The target was an IclR family transcriptional regulator from Burkholderiales, possibly a single domain of the protein. The site was a mostly helical surface with nonpolar and charged patches, and the binder was a 92-residue miniprotein.

Target sequence: MAAEKTPSLPSHTKKTCELFRLLAGYDHVGLAPGEIAKALGVGAPWVSVNLPLLAELDFVERIPDTPRWRLGVTFIRIANTAFSANADAQGALQQRMRNMSTSF

Starting binder: MSEEDLMEKKLIFPFLEYFIEEFEQLRKELGSMSIEELRRVKRILKAALILMKEFVKAYPDPKLIEKYREFYKSYRELSREVRKALKEKEAS

Folding the sequences together gives this model.
């Protein structure tokens, strides 16, 4: 069957996940809204609507006294929680990281 | 499955767990919150629902769907309590 609604899924959700990966690479410096829009291949309205929404969750944050954005404290906390809560999964995580490394 | 897809799936479950725990903590604190703090919780609820709903739709997996239902129940409970608390404070 046609996956017309699937394209809408990759557009918005994928762009949000791409945003997280993008900002992880610029965590100290951050990125300006125009740089984000260009890197994600989205229009300025996408950035102006979605970054404040994510900021309400503290998944992203604006660097003080600049127009630049970086990952927020909550994103880091979630990552730490996932590692701490899955101590028994440490071996499984290591195996998955080896598989990802092989795929690279 | 791409490395990006694998990474995205690995984060969704922890996001759902984070919100379930955060909503429970917020429920414990509602009685001491100002009107402004309650309005912020309402915005958090809206943003969390939008994001988690889209993530689970993008990566439909039985474990994620089951966890999303738990998240949604927690969302509904906190949302109801926030609205009640706002009504009470705005009426006084």
């Amino acid at each position: 069957m046609a996956a017309e609604k699937t394209p809408s899924l990759p557009s918005h959700t994928k762009k949000t996940c791409e945003l997280f990966r993008l900002l992880a690479g610029y965590d100290h410096v951050g990125l300006a809204p125009g740089e984000i829009a260009k890197a994600l291949g989205v229009g300025a309205p996408w950035v102006s609507v979605n970054l404040p929404l994510l900021a309400e969750l503290d998944f992203v944050e604006r660097i003080p006294d600049t127009p630049r954005w970086r990952l927020g404290v909550t994103f880091i906390r979630i990552a730490n929680t996932a590692f701490s809560a899955n101590a028994d999964a440490q071996g499984a995580l290591q195996q998955r990281m080896r598989n990802m490394s092989t795929s690279f | 499955m791409s490395e990006e897809d694998l990474m995205e799936k690995k984060l969704i479950f922890p996001f759902l767990e984070y919100f379930i725990e955060e909503f429970e903590q917020l429920r414990k604190e509602l009685g001491s919150m100002s009107i402004e703090e309650l309005r912020r919780v309402k915005r958090i609820l809206k943003a969390a629902l939008i994001l988690m709903k889209e993530f689970v739709k993008a990566y439909p997996d039985p474990k994620l769907i089951e966890k999303y239902r738990e998240f949604y129940k927690s969302y509904r409970e906190l949302s109801r309590e926030v609205r009640k608390a706002l009504k009470e404070k705005e009426a006084s």

All structures were predicted, and every outcome rests on a computed assessment of the interface rather than a measurement. Edits refer to the binder, and each design was built on, and compared with, the best design so far.

## Design 1

R40N lowered predicted affinity. In the binder's second helix, R40 had formed a salt bridge with target D58, which a short, neutral asparagine cannot reproduce. The variant could not be placed confidently on the target.

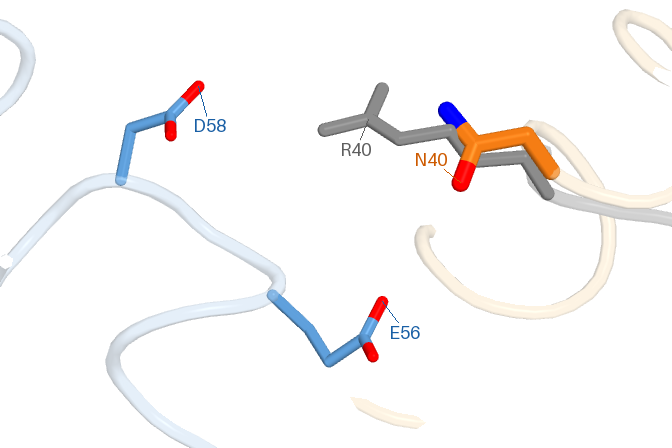
R40N near target E56 and D58, with the old side chain in gray, the new one in orange and target residues in blue. In every panel, a dashed line is a polar contact in that particular model; the discussion ignores those that don't recur across predictions.

## Design 2

M7Q left the ranking about level and was not kept. M7, in the first helix, had rested against target R21. Glutamine's position was uncertain, but the tie suggested that this methionine contact contributed little.

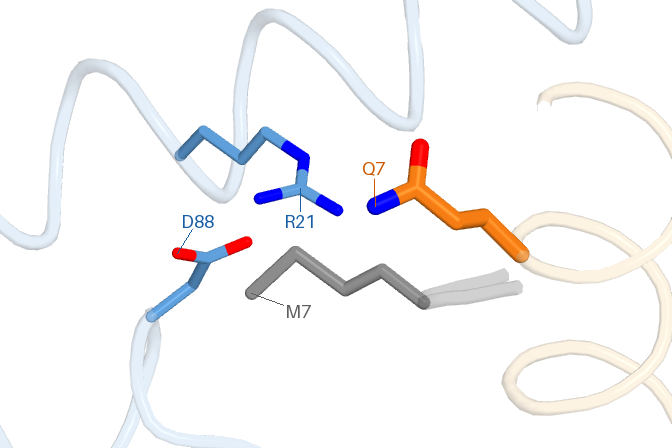
M7Q with target R21 and D88.

## Design 3

I44L+I50M+A58P came out behind in the prediction. In the second helix, I44 had grazed target E56 and L57, and I50 had packed against L53; A58, in the following loop, had met target T13. No reliable arrangement emerged, and the loss could not be assigned to any one edit.

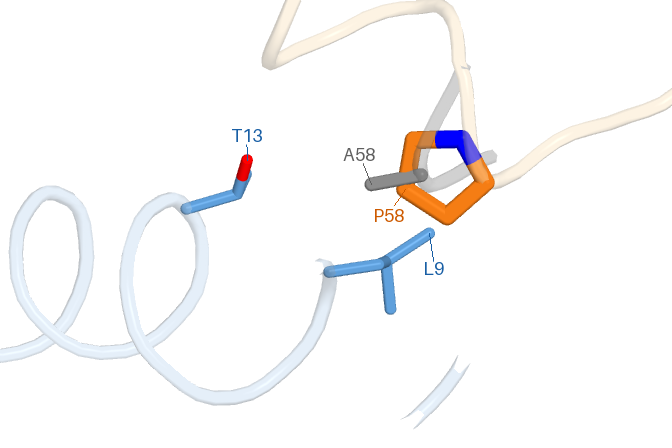
A58P, laid onto the earlier design's pose, with target L9 and T13.

## Design 4

F55L ranked worse. The second-helix phenylalanine had covered target T13, T16 and C17. The smaller leucine may have supported this patch less well in this sequence, although the modelled complex was too uncertain to tell.

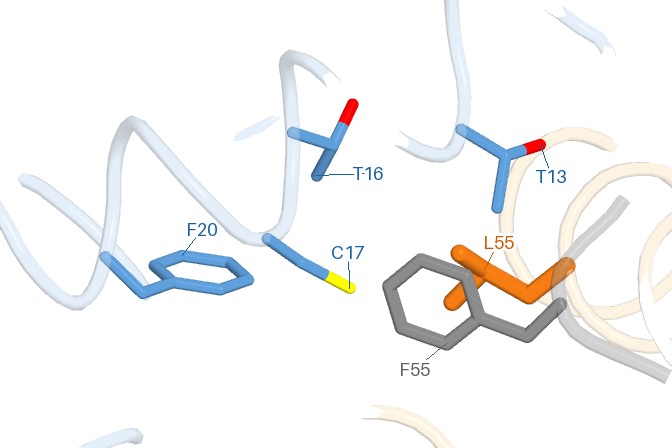
F55L with target T13, T16, C17 and F20.

## Design 5

With E8A, predicted affinity fell. E8, in the first helix, had packed against target C17 and formed a salt bridge with R21. Alanine removes both charge and reach, plausibly explaining why no dependable binding geometry was found.

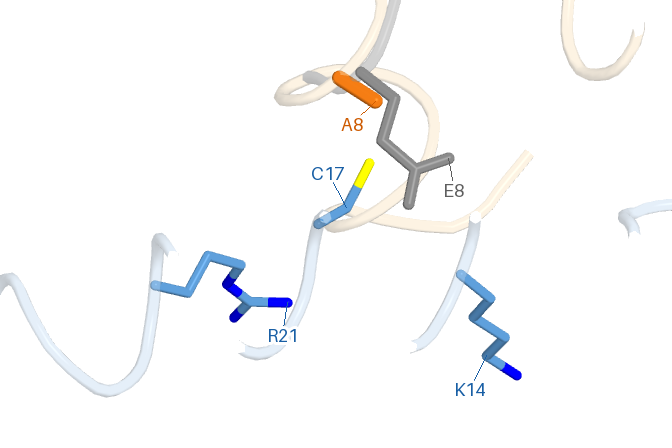
E8A with target K14, C17 and R21.

## Design 6

E8H also ranked worse, again with uncertain placement. Histidine is polar and larger than alanine but cannot offer target R21 a negative charge, so the two results pointed toward a need for the carboxylate.

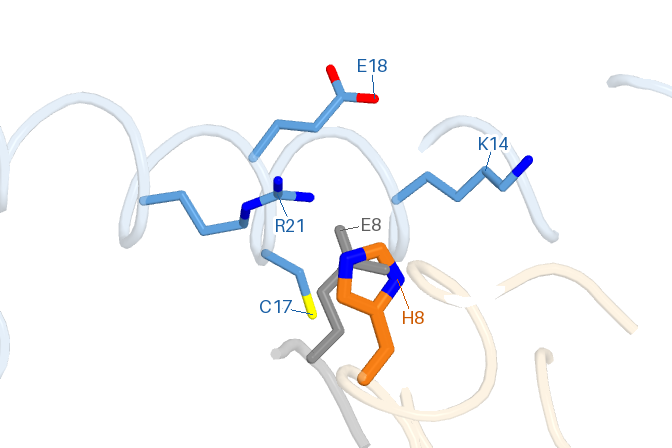
E8H with target K14, C17, E18 and R21.

## Design 7

A58M came out behind in the prediction. The loop alanine had sat directly against target T13, possibly leaving little room for a long side chain. The variant's own contacts could not be established.

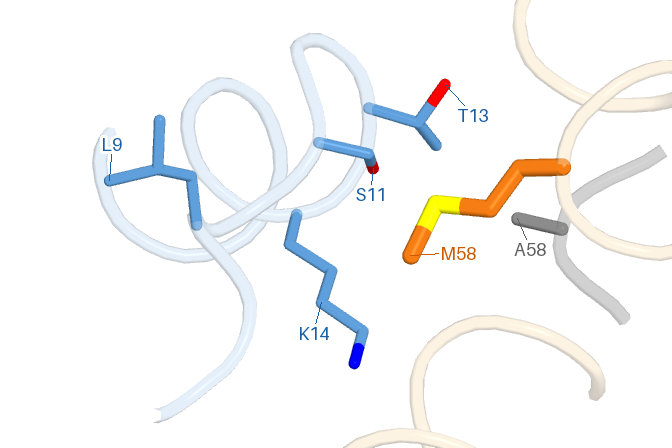
A58M with target L9, S11, T13 and K14.

## Design 8

Predicted affinity was lower with F15W. From the first helix, F15 had occupied a hydrophobic patch formed by target F59, F75 and I78. Tryptophan may have been too large for it, though no trustworthy complex was available to confirm this.

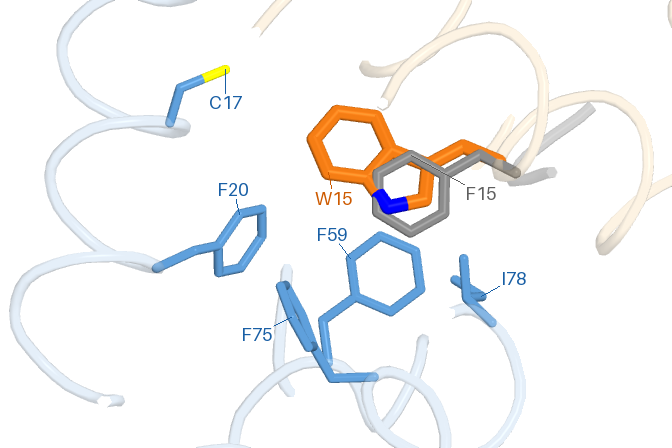
F15W with target C17, F20, F59, F75 and I78.

## Design 9

A58G ranked better and became the best design so far. Where alanine had pressed against target T13, glycine only brushed it. Removing the methyl group may have relieved crowding or allowed the binder's loop a more favorable backbone conformation.

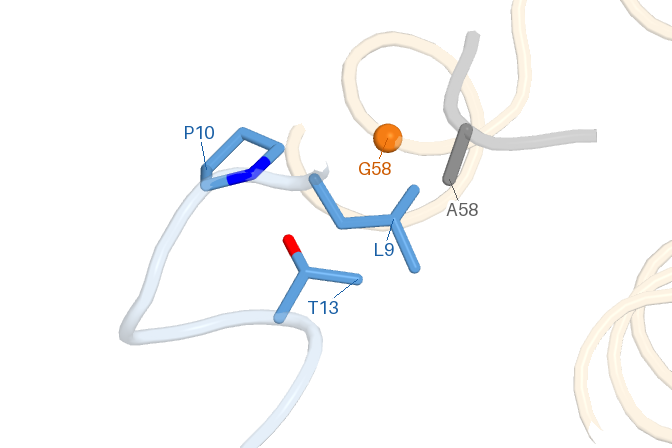
A58G with target L9, P10 and T13.

## Design 10

E54Q raised predicted affinity and was carried forward with A58G. In the second helix, E54 had packed against target H12 and made a backbone hydrogen bond with T13. Glutamine kept both and added a hydrogen bond to H12. Its neutral amide, which can donate as well as accept hydrogen bonds, probably suited this spot better.

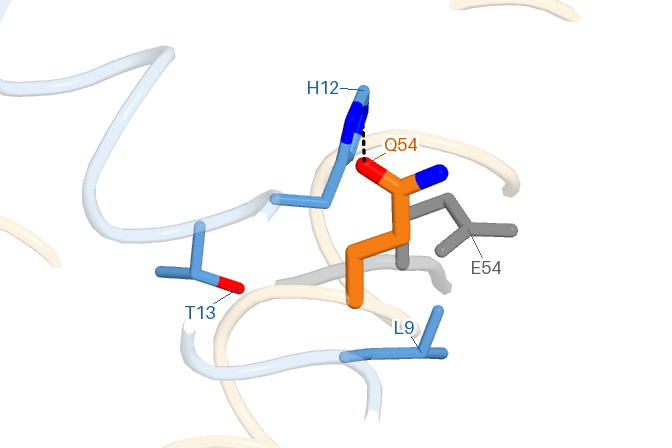
E54Q with target L9, H12 and T13.

## Design 11

F55L, now alongside A58G+E54Q, came out far ahead in the prediction and was retained. Leucine only grazed target T13 and C17, where phenylalanine had packed against these and T16, and binder Y59 lost its contact with T13. However, binder M7 reached target F83, L11 packed against F75, and Q54 gained a hydrogen bond to T16.

The smaller side chain may have let the binder settle more favorably. Because the same edit had ranked worse in design 4, its benefit apparently depended on one or both of the neighboring edits.

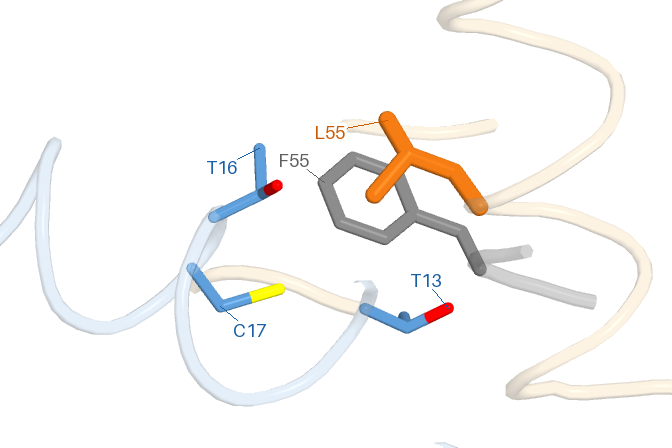
F55L with target T13, T16 and C17.

## Design 12

Y59M ranked worse. Both side chains packed against target L9 from the binder's loop, so the local contact did not explain the result. Elsewhere, binder D5 and E8 gained contact with target L9, and F15 with F20. These gains may have been outweighed as binder M7 left target F83, L11 left A79, and Q54 lost its hydrogen bond to T16.

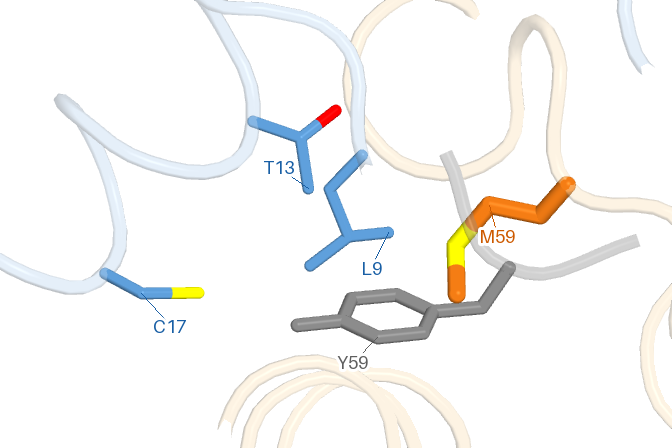
Y59M with target L9, T13 and C17.

## Design 13

M7V+A47W+Q54G sharply lowered predicted affinity. Binder M7 had contacted target F83, the second-helix A47 had nestled against L53 and L57, and Q54 had hydrogen-bonded to H12 and T16. The variant had no well-defined position on the target. Lost packing, excess bulk and the missing amide were all plausible causes, and could not be separated.

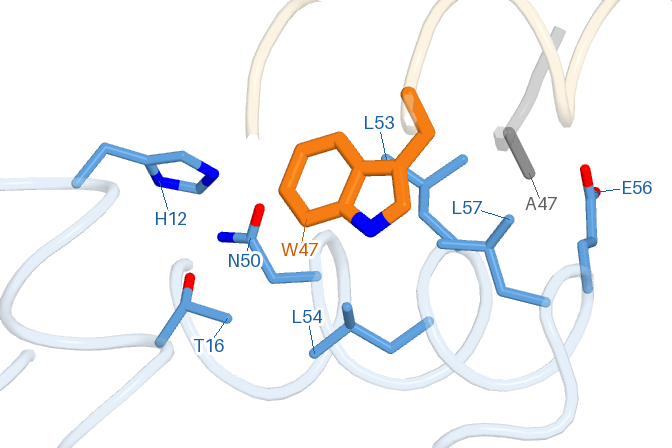
A47W with target H12, T16, N50, L53, L54, E56 and L57.

## Design 14

E8D made essentially no difference to the prediction and was not adopted. Aspartate preserved the packing against target C17 and the salt bridge with R21. Together with the alanine and histidine results, this suggested that charge mattered more than length here.

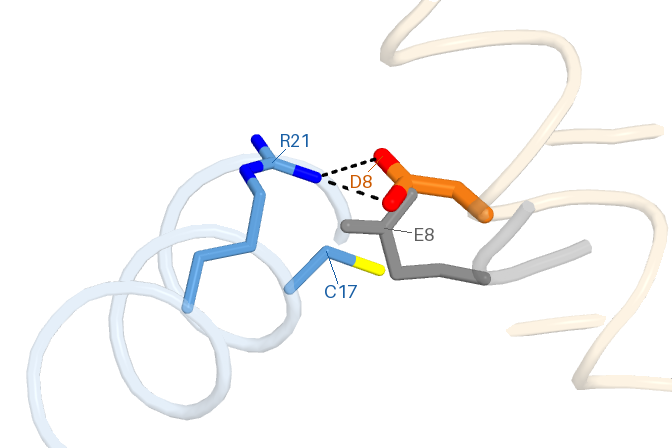
E8D with target C17 and R21.

## Design 15

G58F ranked far worse and left the binder's placement unresolved. The loop glycine had skimmed target L9, P10 and T13. As with methionine earlier, a bulky side chain probably did not fit where the chains passed so closely.

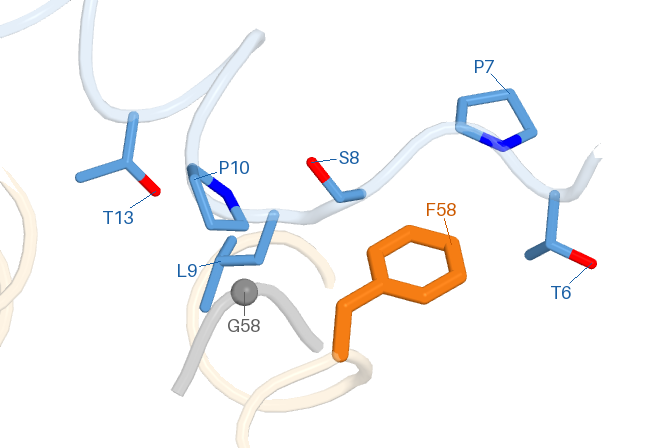
G58F with target T6, P7, S8, L9, P10 and T13.

## Design 16

L11F fell far behind in the prediction. L11, in the first helix, had packed against target F75, A79 and F83; phenylalanine kept A79 and reached A82 but lost the aromatic partners. Binder M7 also left target F83, and binder E4 approached the like-charged target E18. New packing by binder L55 on target T16, and Y59 on T13, evidently did not compensate. The rigid ring probably fitted this patch less well than leucine.

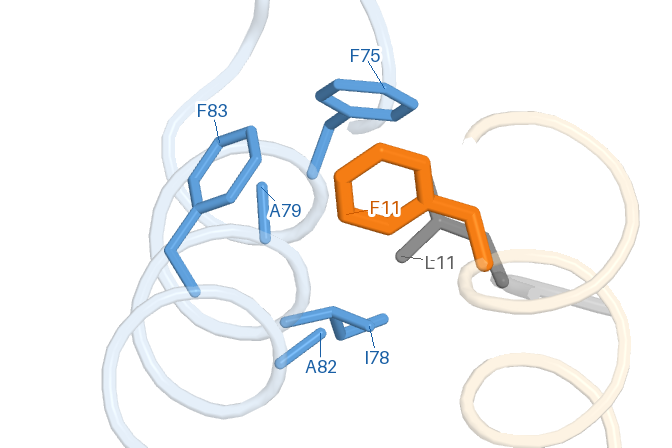
L11F with target F75, I78, A79, A82 and F83.

## Design 17

With P14A+Q25R+E37Q, predicted affinity was higher, and all three edits were kept. In the first helix, P14 had packed against target A82, whereas alanine only lightly touched I78 and A82. Positions 25 and 37, in the first and second helices, made no consistent target contact before or after.

The binder shifted: its D5 and E8 formed salt bridges with target K14, against which E8 also packed, while Q54 lost its hydrogen bond to T16. Replacing proline may have regularized the helix, and the other edits made the binder less negative, but none was tested alone.

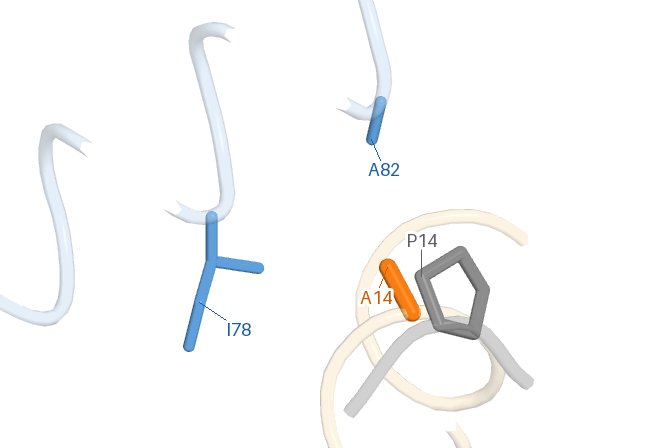
P14A with target I78 and A82.

## Design 18

A47G ranked far worse. Alanine had packed against target L53 and L57, which glycine scarcely reached. Binder A14 gained packing on target A82, but D5 and E8 lost their salt bridges with K14. The methyl group probably both filled a small hydrophobic space and stabilized the second helix.

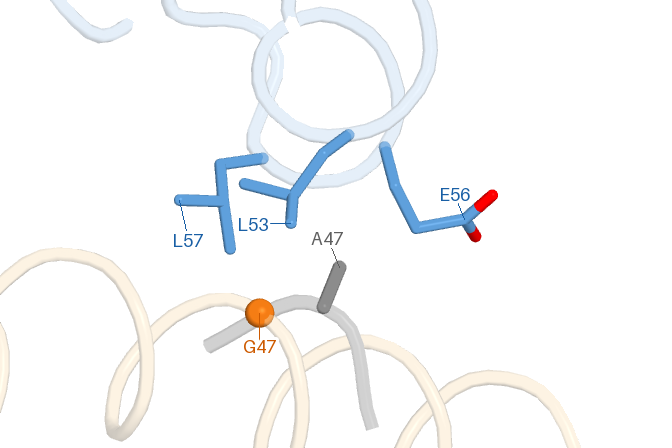
A47G with target L53, E56 and L57.

## Final design and the target's preferences

Design 17 was the best overall, carrying P14A+Q25R+E37Q+E54Q+F55L+A58G. It ranked far better than the starting binder, and its interface was predicted with confidence.

Final binder: MSEEDLMEKKLIFAFLEYFIEEFERLRKELGSMSIEQLRRVKRILKAALILMKQLVKGYPDPKLIEKYREFYKSYRELSREVRKALKEKEAS

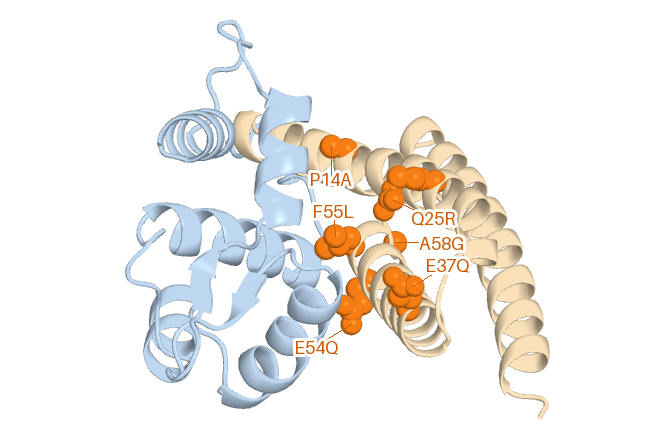
The final complex, with the target in pale blue, the binder in pale orange and side chains that differ from the start as orange spheres.

The predictions favored a hydrophobic center with closely matched side-chain sizes: binder L11 against target F75 and F83, F15 against F20, F59, F75 and I78, and A47 against L53 and L57. Binder Y18, F19, I50 and L51 completed this surface, although none was varied alone.

Around it, the predictions favored an acidic residue at binder position 8, facing target K14 and R21, and arginine at 40, facing D58. Untested salt bridges also joined binder E4, D5 and R43 to target R21, K14 and E56, respectively. Near target L9 to T16, the preferred binder residues were glutamine at 54, glycine at 58 and tyrosine at 59, with leucine at 55 favored only once Q54 and G58 were present.

The edits to avoid, on these predictions, were larger aromatics at binder positions 11 and 15, bulk at 58, glycine at 47, and removal of the charge at 8 or 40.